A tryptophan on one of the target's helices, with a methionine a turn away and glutamates on either side, marks the site for this 70-residue minibinder. The target is an AMP-binding enzyme C-terminal domain-containing protein from delta proteobacterium NaphS2, possibly just one domain of it.

Target sequence: MSALEIEEVLRTHALVAEIAVVGKKDPQWGERVCAAVVLKEGAATTRDELRKWGKEMLAPYKVPSMVIFVNDLPRNPMGKVVKATVRNLFQE

Starting binder: HSGEERERRRRERLARRGLELLLRYLRRRGLSVDEMLREARAYAAEQAARFPSYRRAFDRVMAEIERALQ

Co-folded model of the target and the binder:
């Protein structure tokens, strides 16, 4: 799974400011694609709308099955998103 | 024929949806019509550059929007 490809495509959505994509192991599906999304200030949309955008641009298995909206993405001092911390946001 | 036309309509629907989402957002943010059009043109150009197969769709929808708002 190429998280970078998925992020680059979904970042083109008009209301997306930042996005981080992580994979999470799933006994039933193998690996679930999960997206944590920061929307532009004052923007509102739904998980389904964002997934619909992704369905037009990505192969079905690359479209995030889980999407959450967050205020900020966790970053290290170098400015890079900490994927492990992002992954913890999708614990079930 | 029908496959090619179906793809053209699909791309136009995506382009229209993206631009409608952007314009609604910008209107709620209080931008003037001129400001909204400037942002929409930039967005459409960026999409066309990133996804060349969508260029015609974004160009056509953007032309429709410019006619409707000006």
């Amino acid at each position: 799974m190429s998280a970078l490809e998925i992020e680059e495509v979904l970042r083109t959505h008009a209301l997306v400011a930042e996005i981080a994509v992580v994979g999470k192991k799933d006994p039933q599906w193998g690996e679930r694609v999960c997206a944590a999304v920061v929307l532009k200030e004052g923007a509102a949309t739904t998980r389904d709308e964002l997934r619909k955008w992704g369905k037009e641009m990505l192969a079905p298995y690359k479209v995030p099955s889980m999407v959450i909206f967050v205020n900020d993405l966790p970053r290290n001092p170098m400015g890079k998103v900490v994927k492990a911390t992002v992954r913890n946001l999708f614990q079930e | 024929h029908s496959g090619e036309e179906r793809e053209r309509r699909r791309r136009e629907r995506l382009a229209r949806r993206g631009l409608e989402l952007l314009l609604r957002y910008l209107r709620r943010r209080g931008l003037s019509v001129d400001e909204m059009l400037r942002e929409a043109r930039a967005y459409a150009a960026e999409q066309a550059a990133r996804f060349p197969s969508y260029r015609r769709a974004f160009d056509r929808v953007m032309a429709e929007i410019e006619r409707a708002l000006q």

Every structure and every effect on binding described here comes from computation rather than experiment. Each candidate carries a mutation in the binder and is compared with the reference, the best design so far, which changes only when a candidate beats it.

We begin with L14A. Leu14, on the binder's first helix, packs against the target's Trp53, Glu56 and Met57. If tested, this candidate is expected to come out behind the reference. Alanine keeps only Glu56, and nearby arginines rearrange: Arg10 and Arg17 lose their salt bridges, while Arg13 pairs with the target's Glu56. A methyl group is probably too short to cover the hydrophobic patch.

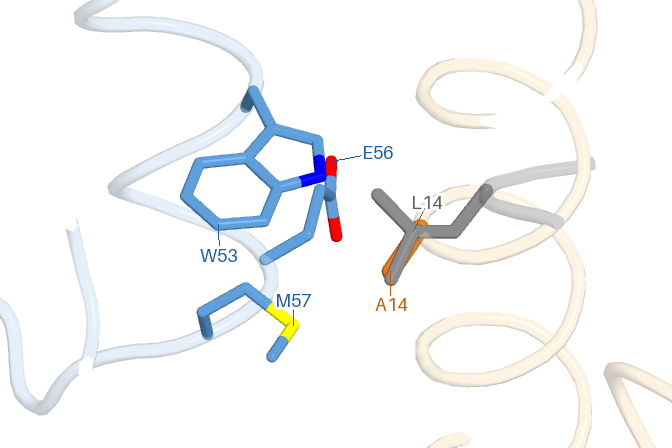
L14A beside the target's Trp53, Glu56 and Met57, with the old side chain gray, the new one orange and target residues blue. In every panel, a dashed line is a polar contact in that particular model; the text counts only contacts that most of the models share.

R29E reverses the charge of a first-helix arginine that hydrogen-bonds to the backbone of the target's Glu41. In the model, it seems to diminish affinity sharply. No reliable bound arrangement emerges. Glutamate cannot donate that hydrogen bond, and it may also be repelled by this acidic loop.

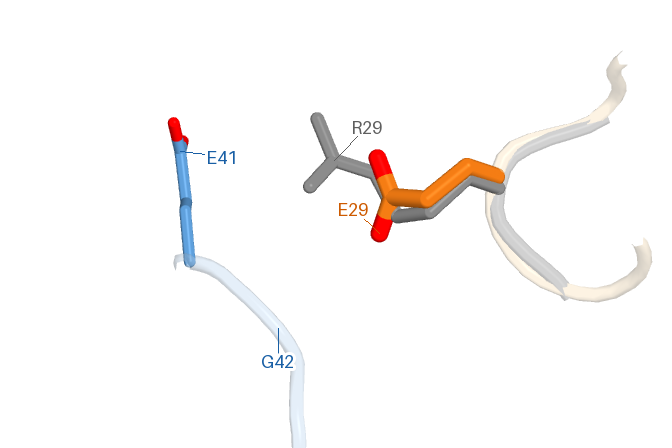
R29E, laid onto the reference pose, near the target's Glu41 and Gly42.

R17A removes the first helix's salt bridge to the target's Glu49. Introducing it greatly lowers predicted affinity. The binder can no longer be placed with confidence, suggesting that this charge pair helps anchor it.

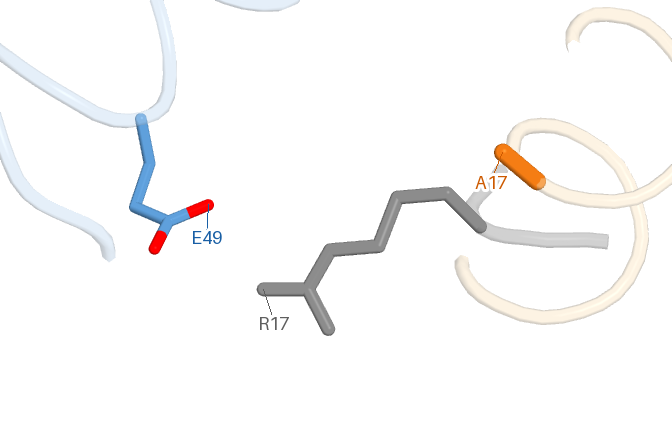
R17A beside the target's Glu49.

R10D replaces an arginine on the same helix that lies against the target's Glu56 and forms a salt bridge with it. It is a large predicted loss for binding. The docking becomes uncertain, plausibly because an attractive pair gives way to like charges.

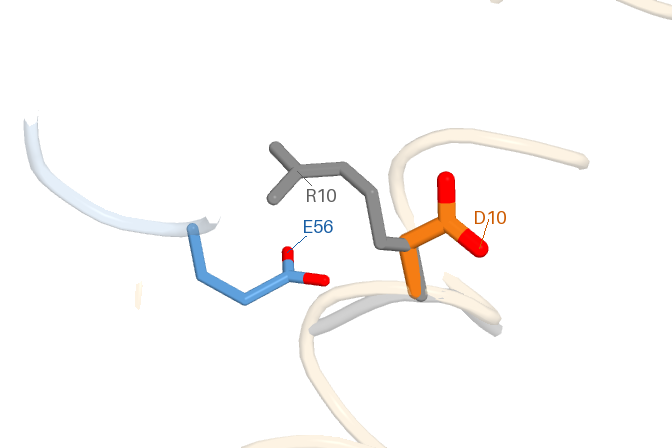
R10D, laid onto the reference pose, beside the target's Glu56.

L21N makes a polar residue of a first-helix leucine that only grazes the target's His13, Leu15 and Glu49. The variant is expected to lose much of its affinity. It finds no convincing bound position. Such light contacts hardly explain this, though leucine may also support the binder's helix or exclude water from the interface.

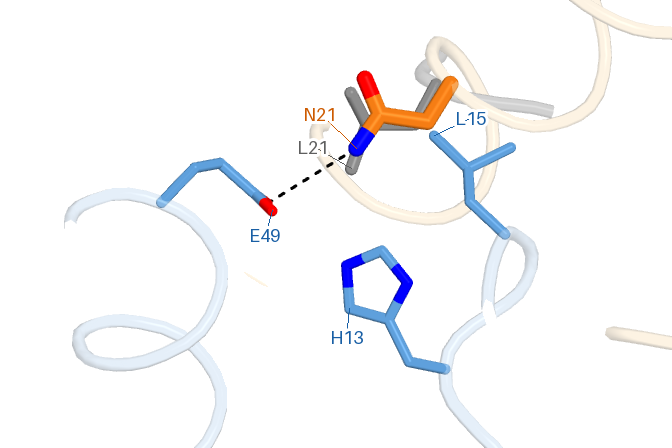
L21N near the target's His13, Leu15 and Glu49.

Q47N shortens a glutamine on the binder's second helix that hydrogen-bonds to the backbone of the target's Thr12. Predicted affinity increases relative to the reference. Asparagine packs against Thr12 without that bond, and the binder's Arg50 now rests against the target's Glu8. A shorter side chain may let the surfaces settle together. Q47N is carried forward as the new reference.

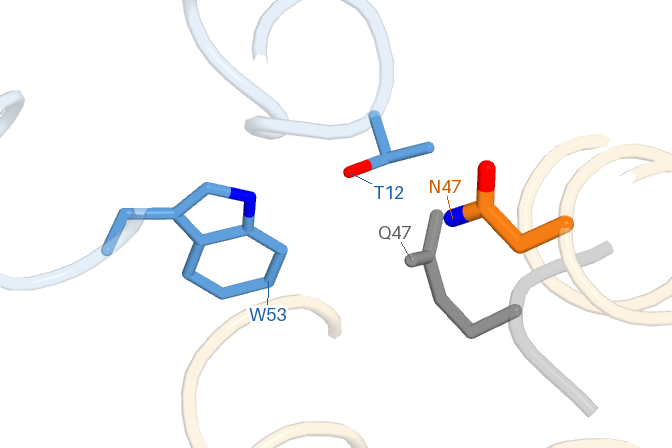
Q47N with the target's Thr12 and Trp53.

Y54F takes the hydroxyl off a third-helix tyrosine that packs against the target's Met57. If tested, it should come out level with the reference, according to the model. Phenylalanine only brushes Met57, so neither the hydroxyl nor snug packing here appears essential. The reference keeps tyrosine.

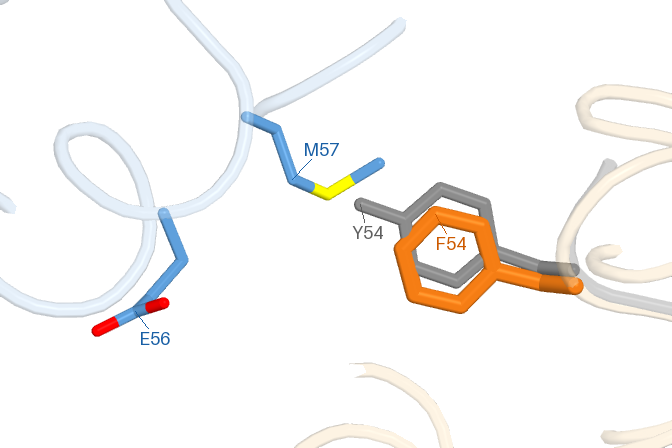
Y54F near the target's Glu56 and Met57.

E12L changes a first-helix glutamate that has no lasting contact with the target. It seems to enhance computed affinity. Leucine makes no steady contact either, but the binder's Asn47 gains a hydrogen bond to the backbone of the target's Thr12, while Arg50 leaves the target's Glu8. The benefit is presumably indirect, perhaps through leucine's preference for helices. The reference now carries Q47N+E12L.

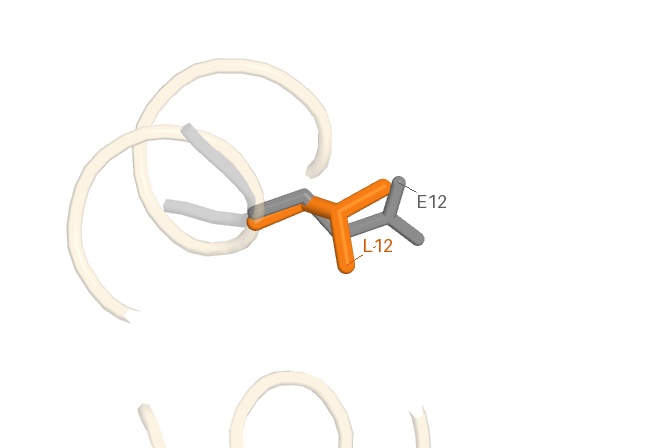
E12L, with no target residue close enough to be drawn.

L14A returns in this new background, where leucine still covers the target's Trp53, Glu56 and Met57. Introducing it lowers predicted affinity steeply. Alanine scarcely reaches these residues, and the binder's Asn47 loses hold of the target's Thr12. New contacts from the binder's Leu21 and Tyr54 do not compensate. Underfilling this patch apparently unsettles the wider interface.

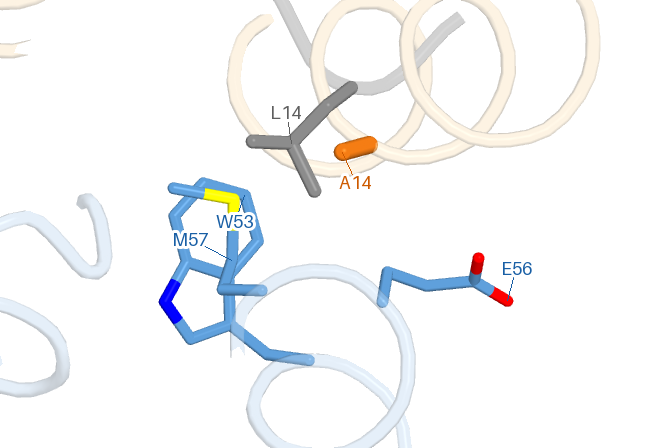
L14A in the Q47N+E12L background, with the target's Trp53, Glu56 and Met57.

Y25W enlarges a first-helix tyrosine that lies against the target's Leu15, Lys40, Glu41 and Ala43 and hydrogen-bonds to the Glu41 backbone. It is a large loss for modelled binding. Tryptophan keeps the hydrogen bond but stops packing against Glu41. Farther off, the binder's Asn47 loses its hydrogen bond and Phe51 leaves the target's Glu8. The larger ring may shift the whole binder.

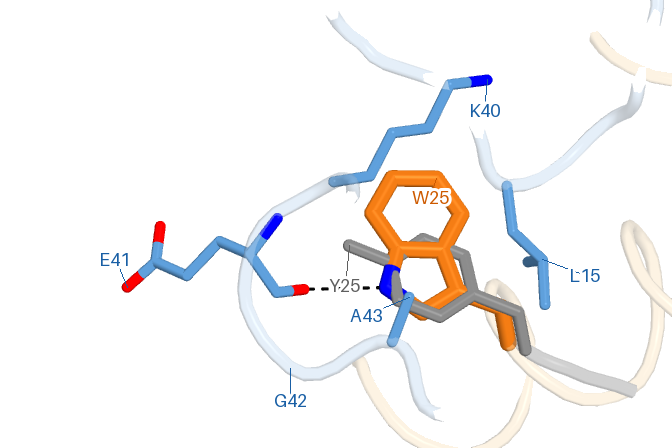
Y25W against the target's Leu15, Lys40, Glu41, Gly42 and Ala43.

G18M adds a side chain where the first helix passes the target's Ala14 and Trp53 with only faint contact. The variant is predicted to lose a great deal of affinity. Methionine packs against the target's His13 and Trp53, but the binder's Leu22 leaves the target's Ala14, and Asn47 and Phe51 lose the same contacts as with Y25W. The added bulk probably wedges the partners apart.

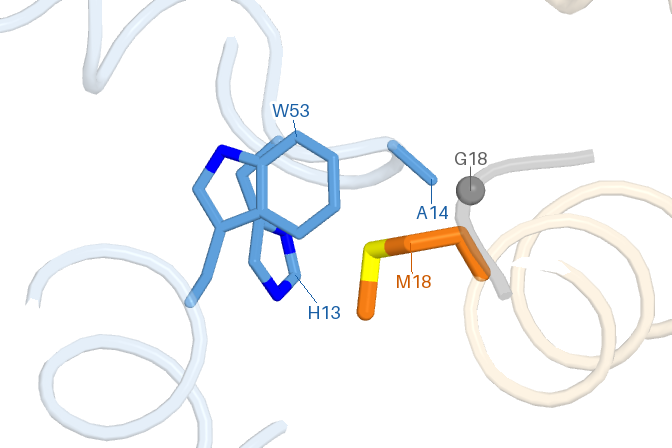
G18M among the target's His13, Ala14 and Trp53.

R28S replaces a first-helix arginine with no steady target contact. Computed affinity matches the reference. Serine also stays clear of the target, so this position appears tolerant. The mutation is not kept.

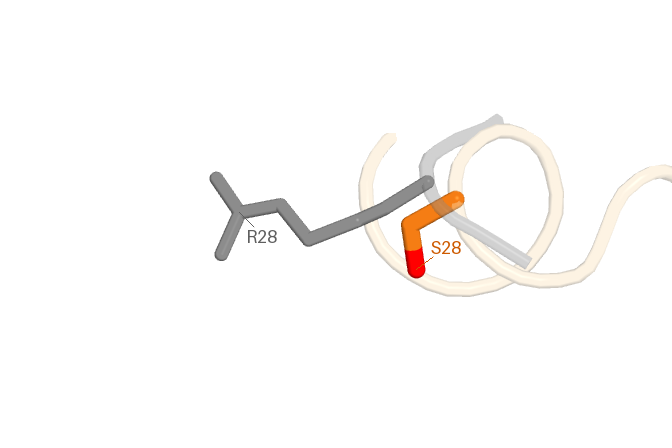
R28S, with no target residue near enough to show.

R17L puts a hydrophobic side chain in place of the arginine that pairs with the target's Glu49 and, in this reference, also lies against Trp53. If tested, it is expected to come out far behind. Leucine makes only glancing contact with either. Together with R17A, this suggests that the position needs arginine's reach and positive charge.

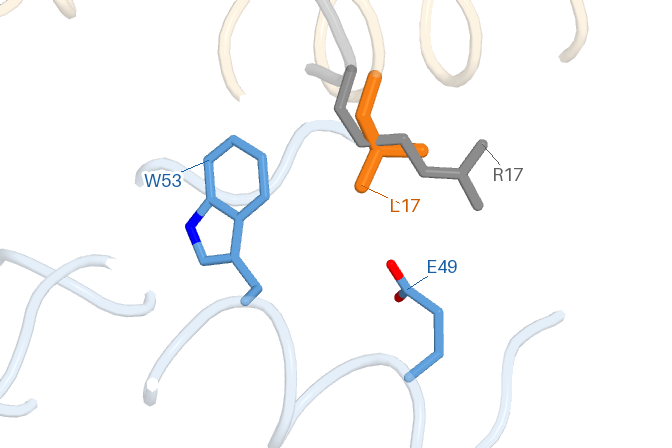
R17L beside the target's Glu49 and Trp53.

R6E reverses a charge early in the first helix, at a residue with no persistent target contact. It seems to leave predicted affinity intact. Glutamate likewise finds no partner on the target, so charge probably matters little here. The reference is unchanged.

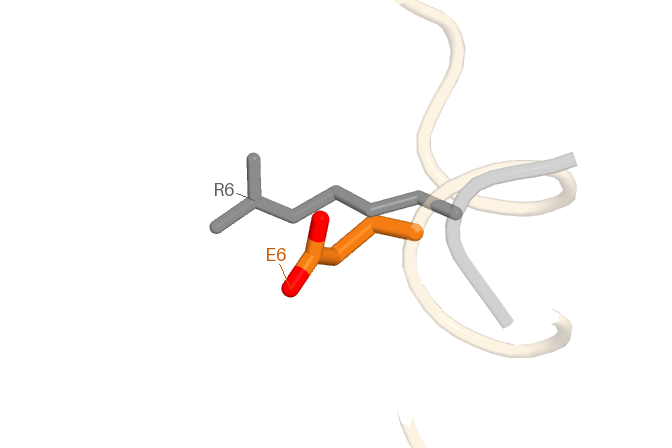
R6E, with no target residue within drawing range.

N47P replaces the asparagine that packs against the target's Thr12 and hydrogen-bonds to its backbone. Introducing it keeps modelled affinity about the same. Proline only skims Thr12, which suggests that the hydrogen bond is dispensable. The tolerance is notable because proline often disrupts helices. Asparagine stays in the reference.

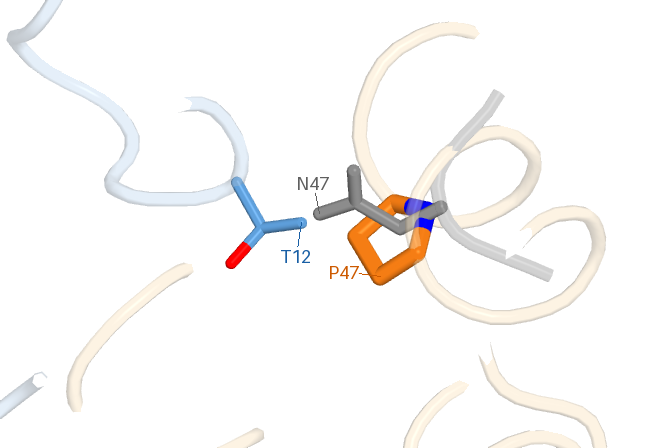
N47P beside the target's Thr12.

Y43D swaps out a second-helix tyrosine that hydrogen-bonds to the backbone of the target's Thr12 and packs against its Ala14. It is a major predicted loss for binding. The model cannot settle on a complex. Aspartate is short, charged and unable to donate that bond, so it probably fills neither of tyrosine's roles.

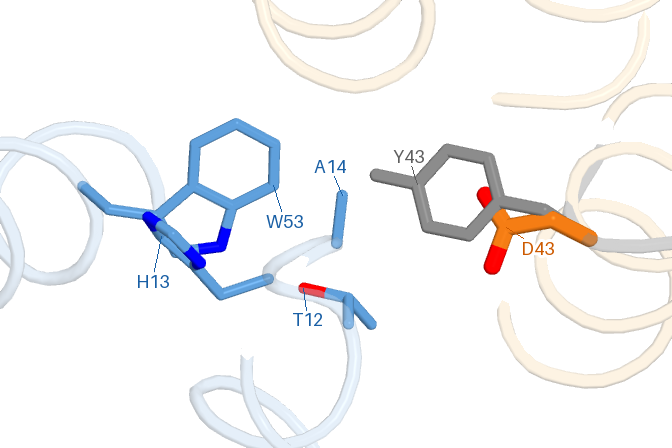
Y43D, laid onto the reference pose, near the target's Thr12, His13, Ala14 and Trp53.

L14M offers a more flexible hydrophobic side chain where leucine meets the target's Trp53, Glu56 and Met57. The variant is expected to lose affinity. Methionine touches the same residues, so the contacts alone do not explain the drop. Branched leucine may simply fit better than either methionine or alanine.

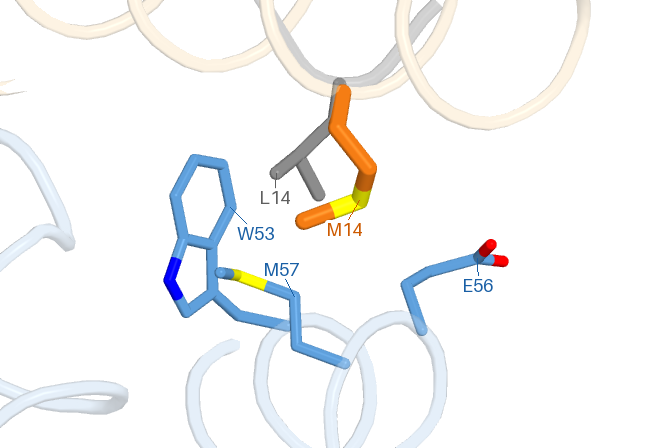
L14M against the target's Trp53, Glu56 and Met57.

R29Q neutralizes the arginine that hydrogen-bonds to the backbone of the target's Glu41 and now also packs against it. Predicted affinity decreases relative to the reference. Glutamine barely reaches the target's Glu41 and Gly42. Since glutamate fares far worse than its reference, both length and charge likely matter here.

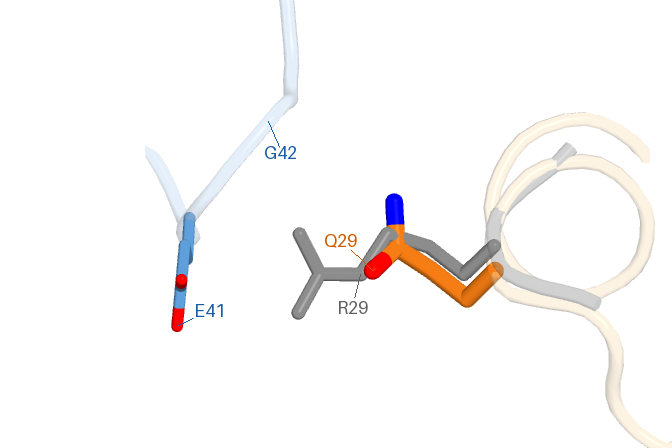
R29Q near the target's Glu41 and Gly42.

N47Y places a large ring where asparagine packs against and hydrogen-bonds to the target's Thr12. If tested, it is predicted to come out behind the reference. Tyrosine loses the hydrogen bond but packs against the target's Thr12, Trp53 and Met57, and the binder's Arg50 regains the target's Glu8. Meanwhile, the binder's Tyr25 and Phe51 stop packing against the target's Glu41 and Glu8, respectively. Compact asparagine and proline may suit this spot better than glutamine or tyrosine because they crowd it less.

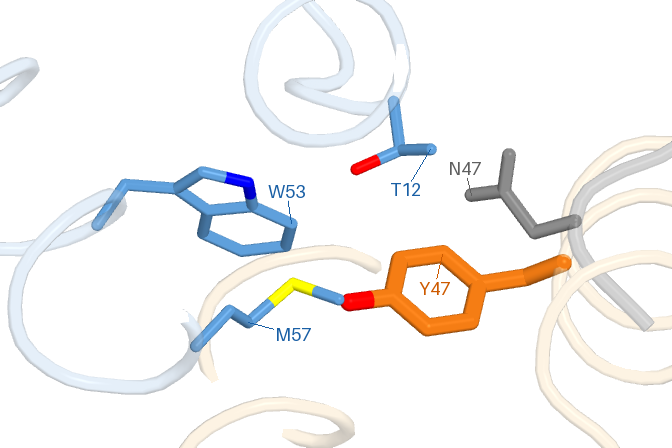
N47Y with the target's Thr12, Trp53 and Met57.

The best design overall is Q47N+E12L, which is predicted to bind far better than the starting binder and has a confidently modelled interface.

Final binder: HSGEERERRRRLRLARRGLELLLRYLRRRGLSVDEMLREARAYAAENAARFPSYRRAFDRVMAEIERALQ

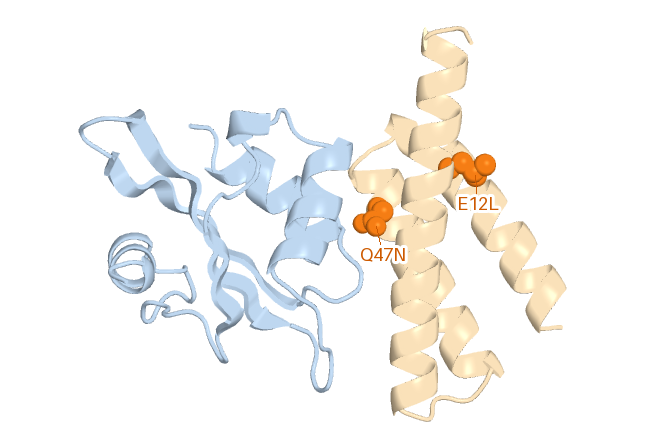
The final complex, with the target pale blue, the binder pale orange and the mutated side chains Leu12 and Asn47 as orange spheres.

The predictions favor a binder whose first helix presents leucine at position 14 to the target's Trp53 and Met57, with leucine at 21 and room left by glycine at 18. They favor arginines at binder positions 10, 17 and 29, facing the target's Glu56, Glu49 and Glu41. Tyrosines at 25 and 43 combine packing with hydrogen bonds to the target's backbone at Glu41 and Thr12. Position 47 does best with a compact side chain, and leucine at 12 appears to help indirectly. The binder's Leu22, Arg50 and Phe51 also meet the target but are never mutated, while positions 6, 28 and 54 tolerate the changes tried.

The predictions disfavor acidic or neutral replacements for those interface arginines, polar or charged substitutes at 21 and 43, and extra bulk at 18, 25 or 47. On this target, a larger side chain that adds local contacts can cost others across the interface.